# Substitutions in a minibinder against a TfoX/Sxy family protein

The target is a TfoX/Sxy family protein from Micrococcales.

Target sequence: MELVDRVRAALPRAQERRMFGGTGFLVDGALACSVSPRGLLVRTGRELFAGLVRRPGVAPMVMGGRTSRGWVHVAPDALGDDASLREWVEVAVSAARAAG

Starting minibinder sequence: GEVRVFKEAPNKLVVIVSAIIKGELYSFRYEVEDARLIKAQKLDKDLNVLEDLDVDDFDLLSGSDEQGNLEVLITNQGDPNVPQVFASEADVQ

Predicted complex (target, then binder):
């Protein structure tokens, strides 16, 4: 099963939108996460960012020498089991709801 | 949101992203080469600056779609009433 199908199954009521060459999943109008061939972009919010970005297979989003401190990118290798995917999806949903 | 691209200096492309959110007009200046948000402003209807916003309050993500069109997501991580804006060059066409 492709990563996008796994995320869609975990977020059956999220709005989907094409973005960044992949599929964005919106919760209450706010982007929660996005799937691309490179893995999963996850909204973390700034409070959780510092801890989550240190996990194996997780990288910050760095744009022009600035870190987007509300977002991480999770490599596919870190999303192999459904429990790991669910935890990241729950992080994304919680952060998107706090933003809205 | 609306995307406009212009050259501010010989090697410096700047994108202006504008959006109306809850009846208020916002403008963001994004430097393409450095992928950096350099200005965020709230404007009145005549395009006068009502407020300079702190660019550090926003996260910028940029990239391209499958056709190479520029896409930009700007999010505020503190105030839920301050905009989230997604803008694409493809939407101008």
């Amino acid at each position: 099963m492709e990563l996008v199908d796994r995320v869609r199954a975990a977020l059956p009521r999220a709005q989907e939108r094409r973005m960044f060459g992949g599929t964005g999943f919106l919760v209450d109008g706010a982007l929660a996460c996005s799937v691309s061939p490179r893995g999963l972009l996850v909204r973390t919010g700034r409070e959780l960012f510092a801890g989550l970005v240190r996990r194996p297979g997780v990288a910050p989003m760095v744009m022009g020498g600035r870190t987007s401190r509300g977002w991480v990118h999770v490599a596919p290798d870190a999303l192999g089991d459904d429990a790991s995917l669910r935890e990241w999806v729950e992080v994304a949903v919680s952060a998107a709801r706090a933003a809205g | 949101g609306e995307v406009r691209v212009f050259k501010e200096a010989p090697n410096k492309l700047v994108v202006i992203v504008s959006a109306i959110i809850k009846g208020e007009l916002y403008s963001f200046r994004y430097e393409v080469e450095d992928a950096r948000l350099i200005k965020a402003q709230k404007l009145d209807k005549d395009l006068n600056v009502l407020e300079d916003l702190d660019v550090d309050d926003f996260d910028l993500l940029s990239g391209s779609d499958e056709q190479g069109n520029l896409e930009v997501l700007i999010t505020n991580q503190g105030d839920p009433n301050v905009p989230q804006v997604f803008a694409s060059e493809a939407d101008v066409q």

All structures and binding outcomes here are predictions, with no measured affinities behind them.

## The loops facing target Arg43 and Arg46

The first mutant changes Gln84 to Glu in a binder loop. The glutamine rests on target Ala30 and hydrogen-bonds to target Arg43 and the Gly29 backbone. Predicted affinity increases, and this becomes the working design. Glu84 forms a salt bridge with Arg43, while binder Asn76 picks up contacts with target Arg43 and Ala99. The two side chains are nearly the same size, so the added charge is the likely cause.

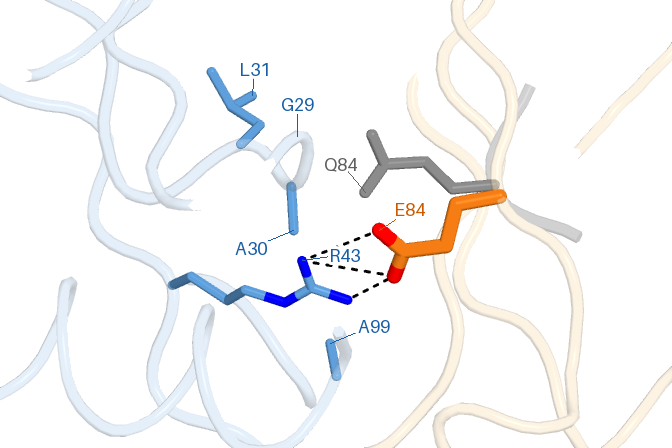
Gln84 to Glu, with the old side chain gray, the new one orange, and target Gly29, Ala30, Leu31, Arg43 and Ala99 blue. Here and below, any dashes link polar atoms that lie close in one sampled model; only those that persist from model to model count as bonds in the text.

Changing binder Glu84 to Tyr puts an aromatic ring in place of the carboxylate paired with target Arg43. The mutant is predicted to bind far more weakly. It cannot be placed reliably on the target, so loss of the salt bridge is only a plausible explanation.

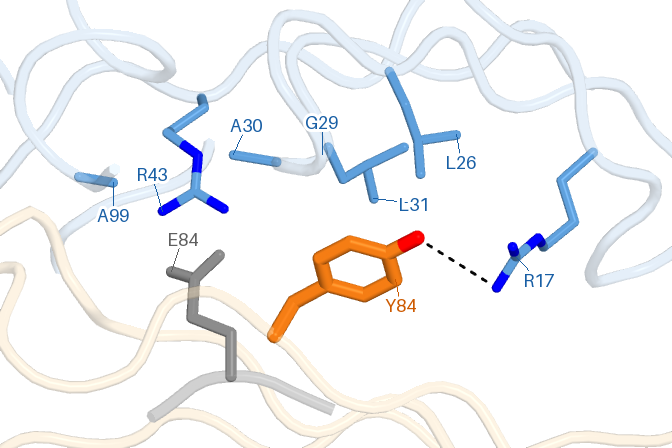
Glu84 to Tyr, with target residues including Ala30, Leu31 and Arg43.

Next comes Gly78 to Asp, at a binder loop position that only grazes target Ala98 and Ala99. The substitution is predicted to be beneficial and is kept. Asp78 makes a salt bridge with target Arg46, and another appears between binder Asp56 and target Arg66, although some packing is lost elsewhere. An extra acid probably suits this arginine-rich surface.

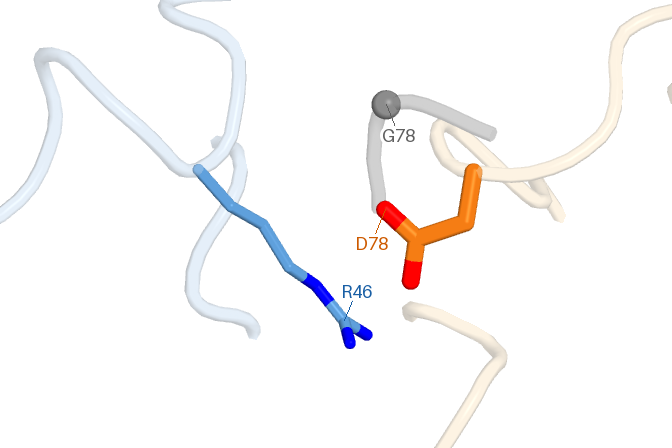
Gly78 to Asp near target Arg46, with the old binder laid onto the new pose.

The neighbouring binder residue lies loosely against target Arg43, Gly45, Arg46, Gly70 and Trp71. Changing it, Gln77 to Asp, gives a mutant that comes out ahead in the prediction, so the working design now carries Asp77, Asp78 and Glu84. Asp77 forms a salt bridge with Arg43 and packs against Gly45, and binder Thr75 settles onto Arg43 and Trp71. The gain seems to come from turning a loose polar contact into a charge pair.

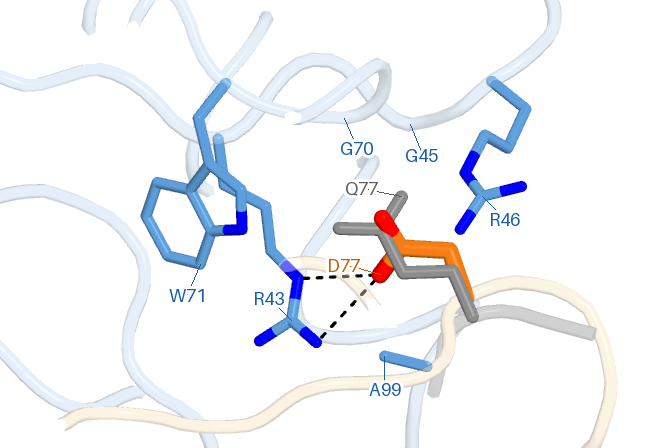
Gln77 to Asp, with target residues including Arg43, Gly45, Arg46 and Trp71.

## The segment along target Arg46 and Ser68

Phe58 to Tyr adds a hydroxyl to a binder loop residue that only brushes target Arg46 and Arg66. Predicted affinity decreases sharply. Tyr58 has just a marginal contact with Arg46; elsewhere, binder Thr75 loses its packing on target Arg43, and contacts appear at target Met63 and Gly64. These shifts do not explain so large a loss.

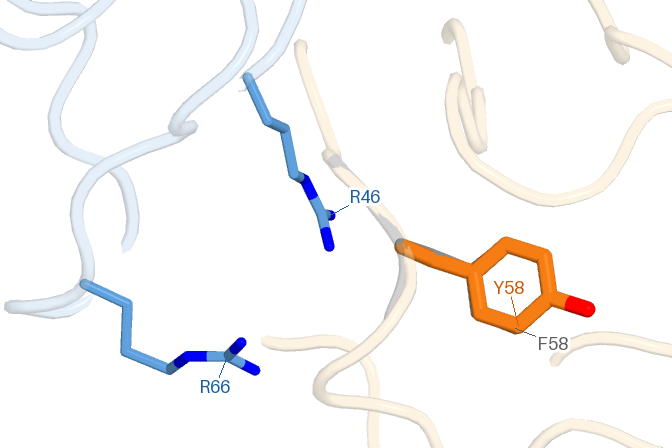
Phe58 to Tyr beside target Arg46 and Arg66.

In the adjoining binder strand, Leu60 to Met alters a residue whose backbone hydrogen-bonds to target Ser68. The predicted effect is strongly negative. Met60 lacks that bond and only skims target Met63 and Ser68. Methionine has the same backbone groups, so leucine may help indirectly, by holding the strand in position.

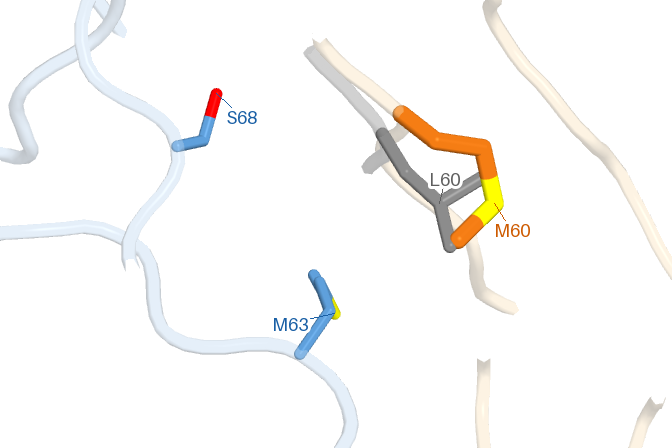
Leu60 to Met beside target Met63 and Ser68.

## Around target Arg43 and Arg66

Glu84 to Lys reverses the charge of a binder residue that now packs against target Ala30, hydrogen-bonds to the Leu31 backbone and pairs with Arg43. This mutant comes out far behind in the prediction. Lys84 lies against target Gly29 and Ala30 with neither polar interaction, and its positive charge is probably unwelcome beside the arginine.

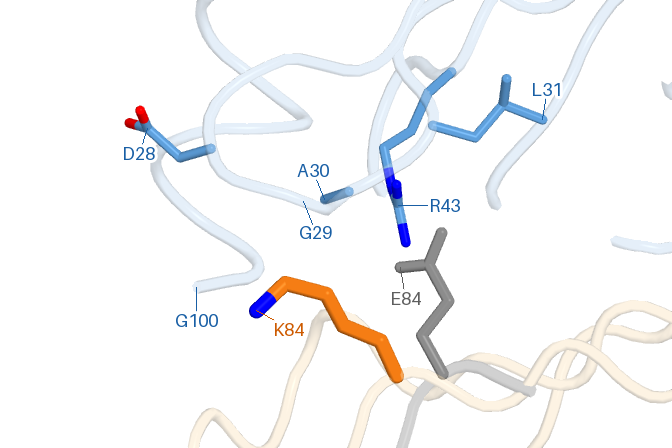
Glu84 to Lys, with target residues including Gly29, Ala30, Leu31 and Arg43.

Val55 to Ile enlarges a binder loop residue in glancing contact with target Arg66. The substitution is predicted to be neutral and is not kept. Ile55 touches Arg66 just as lightly, suggesting that the extra carbon finds nothing to fill.

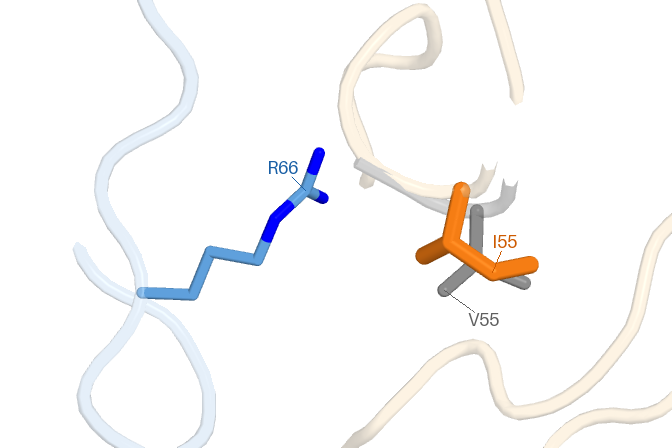
Val55 to Ile near target Arg66.

Glu84 to Gln restores the binder's starting residue, placing an amide where the acid meets target Ala30, Leu31 and Arg43. The mutant is predicted to bind much more weakly than the working design. Gln84 still packs against Ala30 and hydrogen-bonds to Arg43 and the target backbone at Gly29 and Leu31, but the salt bridge is gone. With shape and hydrogen bonding so well preserved, this is the clearest sign that the charge itself matters.

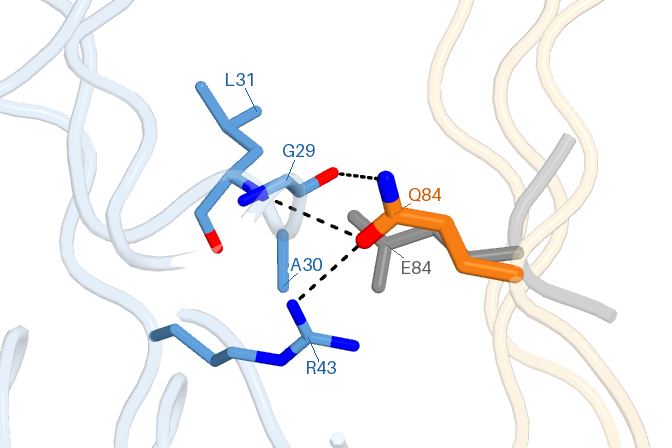
Glu84 to Gln, with target Gly29, Ala30, Leu31 and Arg43.

Thr75 to Val swaps a hydroxyl for a methyl on a binder strand. The threonine packs against target Arg43 and Trp71 and hydrogen-bonds to the latter. The change is predicted to be strongly deleterious. Val75 hardly engages either residue, and binder Asp56, Asp59 and Leu60 also lose contacts. The hydroxyl probably helps seat this part of the binder in a way that shape alone cannot.

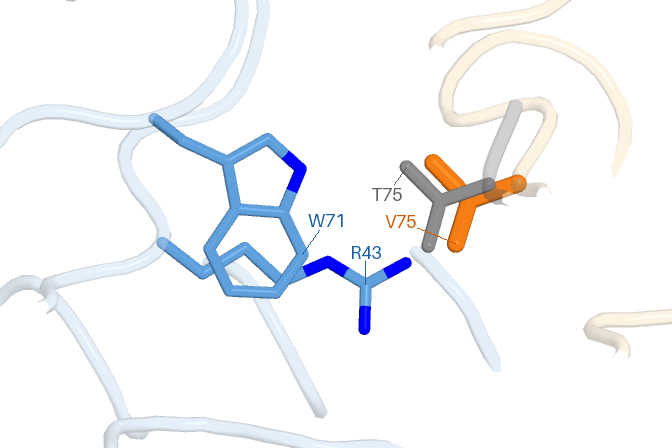
Thr75 to Val beside target Arg43 and Trp71.

## Near target Met63 and Gly64

Ser62 to Ala removes the hydroxyl from a binder strand residue that lightly touches target Phe20 and Met63. Predicted affinity is essentially unchanged, and serine stays. Ala62 makes the same faint contacts, so this hydroxyl appears to contribute little.

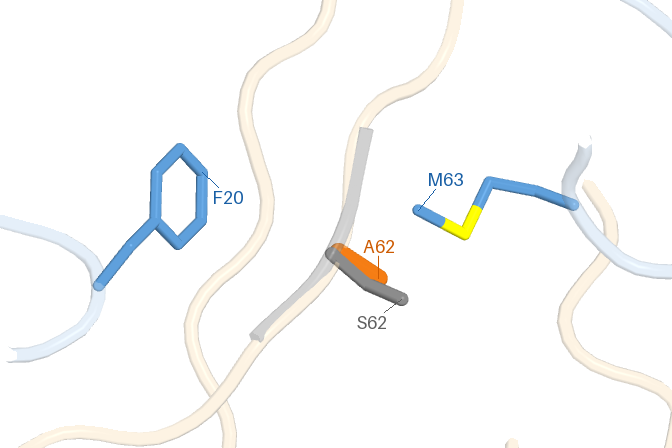
Ser62 to Ala near target Phe20 and Met63.

On another binder strand, Arg36 to Gly deletes a side chain that hydrogen-bonds to the backbone of target Gly64. The mutant comes out about level in the prediction and is not carried forward. Gly36 has no consistent contact with the target, which suggests that the bond is dispensable, perhaps because water can replace it.

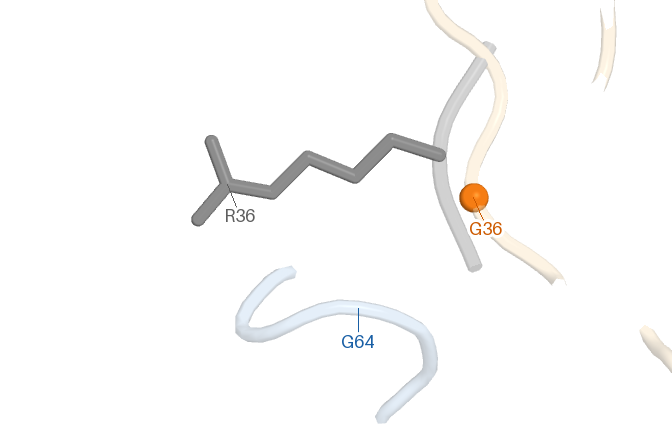
Arg36 to Gly near target Gly64.

## The binder's acidic loop residues

Asp78 to Glu lengthens a binder acid that, in the current working design, only brushes target Arg46. The predicted effect is negligible, so aspartate remains. Glu78 engages the arginine no more closely. The earlier gain here may therefore reflect general charge attraction, or the replacement of a flexible glycine, more than a precise salt bridge.

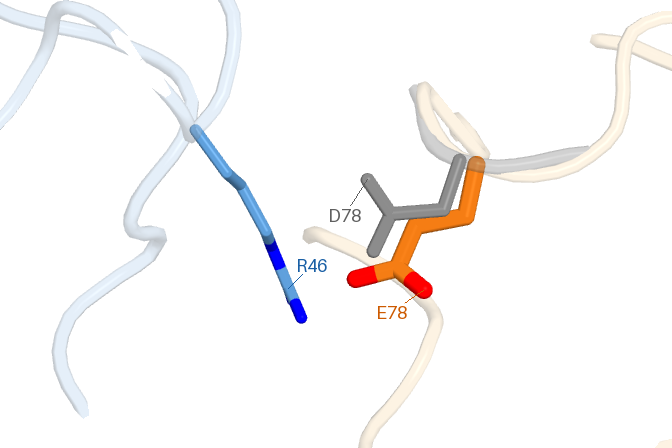
Asp78 to Glu near target Arg46.

Binder Glu84 to Met offers a flexible, nonpolar chain where the acid contacts target Ala30, Leu31 and Arg43. Predicted affinity decreases. Met84 packs against Ala30 and Leu31 but makes neither the hydrogen bond nor the salt bridge. That packing may partly compensate, since the loss is smaller than with tyrosine, lysine or glutamine.

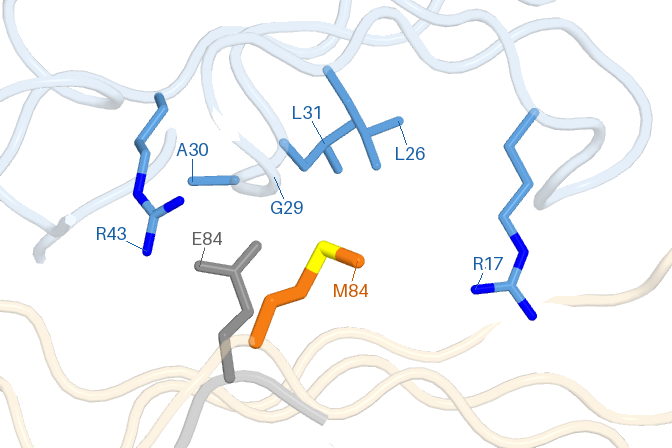
Glu84 to Met, with target residues including Ala30, Leu31 and Arg43.

## From target Met63 across Phe20 to Ala30

Ala35 to Asn introduces an amide in a binder loop that just reaches target Met63 and Gly64. The mutant is predicted to bind more tightly and becomes the working design. Asn35 itself touches those residues no more firmly. Binder Arg36, Leu61 and Leu73 gain packing on target Gly64, Phe20 and Leu31, respectively, while binder Thr75 loses some. The binder may sit a little differently, but the same gains appear in neutral mutants, so the contacts leave the cause unclear.

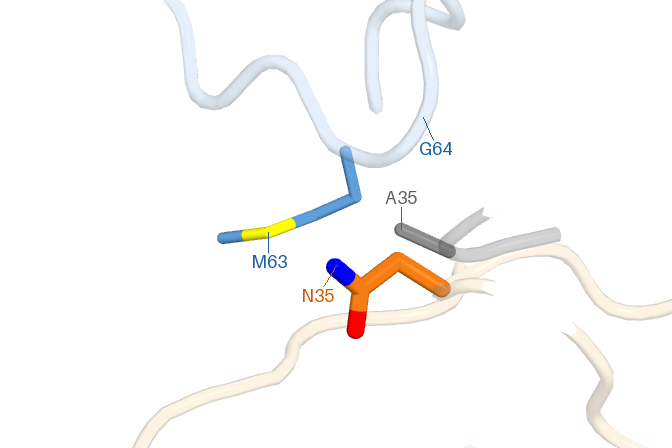
Ala35 to Asn near target Met63 and Gly64.

Phe86 to Met replaces a ring on a binder strand that lies against target Arg17, Met19 and Phe20. The substitution is predicted to be neutral, and phenylalanine is retained. Met86 keeps the packing on Arg17 and Met19 but not on Phe20, so a sizeable nonpolar side chain seems sufficient here.

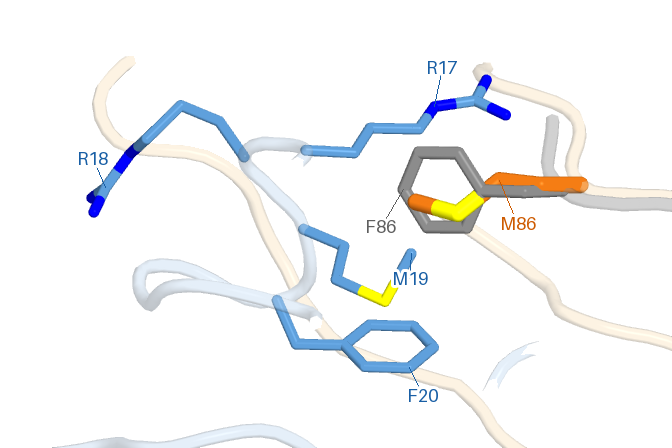
Phe86 to Met, with target Arg17, Arg18, Met19 and Phe20.

Leu61 to Tyr enlarges a binder strand residue nestled among target Phe20, Leu41, Met61 and Trp71. The predicted effect is negative. Tyr61 reaches target Met63 and His73 but leaves Trp71, and binder Asp59 and Leu60 lose their original hydrogen bonds along target Ser68 to Gly70, although Asp59 finds a new one to Ser68. The bulkier ring probably displaces the strand.

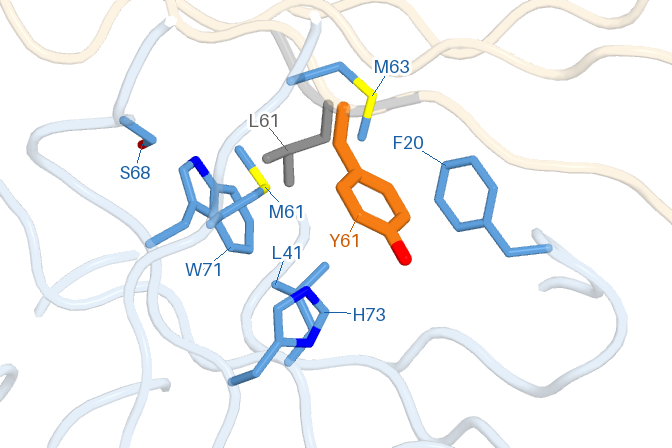
Leu61 to Tyr, with target residues including Phe20, Leu41, Met61, Met63, Trp71 and His73.

Binder Glu84 to Ile sets a branched hydrocarbon where the glutamate meets target Ala30, Leu31 and Arg43. In the prediction it comes out far behind. Ile84 keeps only the Ala30 packing, and binder Asp59 and Leu60 lose polar contacts, including the Asp59 salt bridge to target Arg46. Isoleucine lacks the charge and probably adapts to the site less readily than methionine.

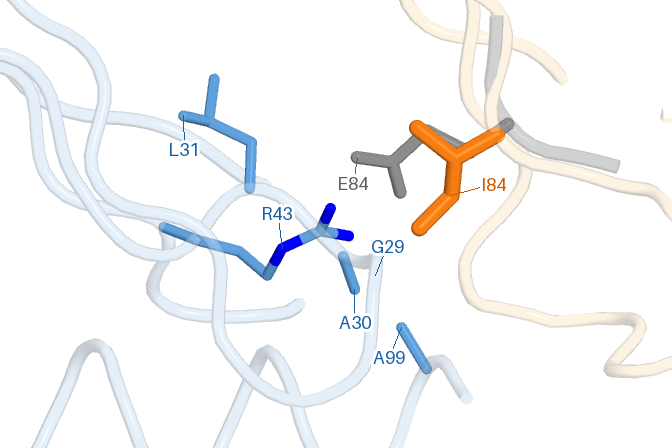
Glu84 to Ile, with target residues including Ala30, Leu31 and Arg43.

## The whole interface

The best design combines Ala35 to Asn, Gln77 to Asp, Gly78 to Asp and Gln84 to Glu. It is predicted to bind far more tightly than the starting minibinder, and its interface is modelled with confidence.

Final sequence: GEVRVFKEAPNKLVVIVSAIIKGELYSFRYEVEDNRLIKAQKLDKDLNVLEDLDVDDFDLLSGSDEQGNLEVLITNDDDPNVPEVFASEADVQ

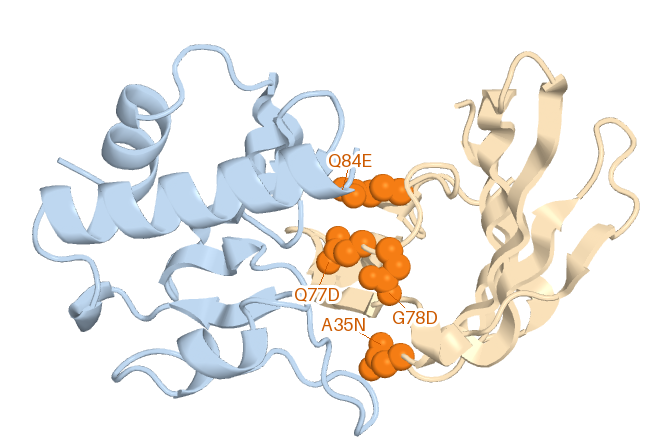
The final complex, with the target pale blue, the binder pale orange and the side chains that differ from the start as orange spheres.

Above all, the predictions favor acidic binder residues facing the target's arginines. Binder Glu84 and Asp77 both pair with target Arg43, and either aspartate or glutamate serves at position 78, near target Arg46. Binder Asp56, Asp59 and Glu66 form salt bridges with target Arg66, Arg46 and Arg18, respectively, although no mutant tests them.

On the nonpolar surface around target Phe20 and Trp71, the predictions favor leucine over tyrosine at binder position 61, accept phenylalanine or methionine at 86, and prefer a hydrogen-bonding threonine at 75. Binder Ser64, Glu71 and Leu73 also contact this region but are untested. Asn35, Phe58 and Leu60 are preferred in the binder for less obvious, possibly indirect reasons, while the substitutions tried at 36, 55 and 62 make little difference.

The changes the predictions advise against are a neutral or positive residue at binder position 84, loss of the hydroxyl at 75, tyrosine at 58 or 61, and methionine at 60. Several of these look conservative, but against this target a similar shape does not appear to make up for a lost charge pair or hydrogen bond.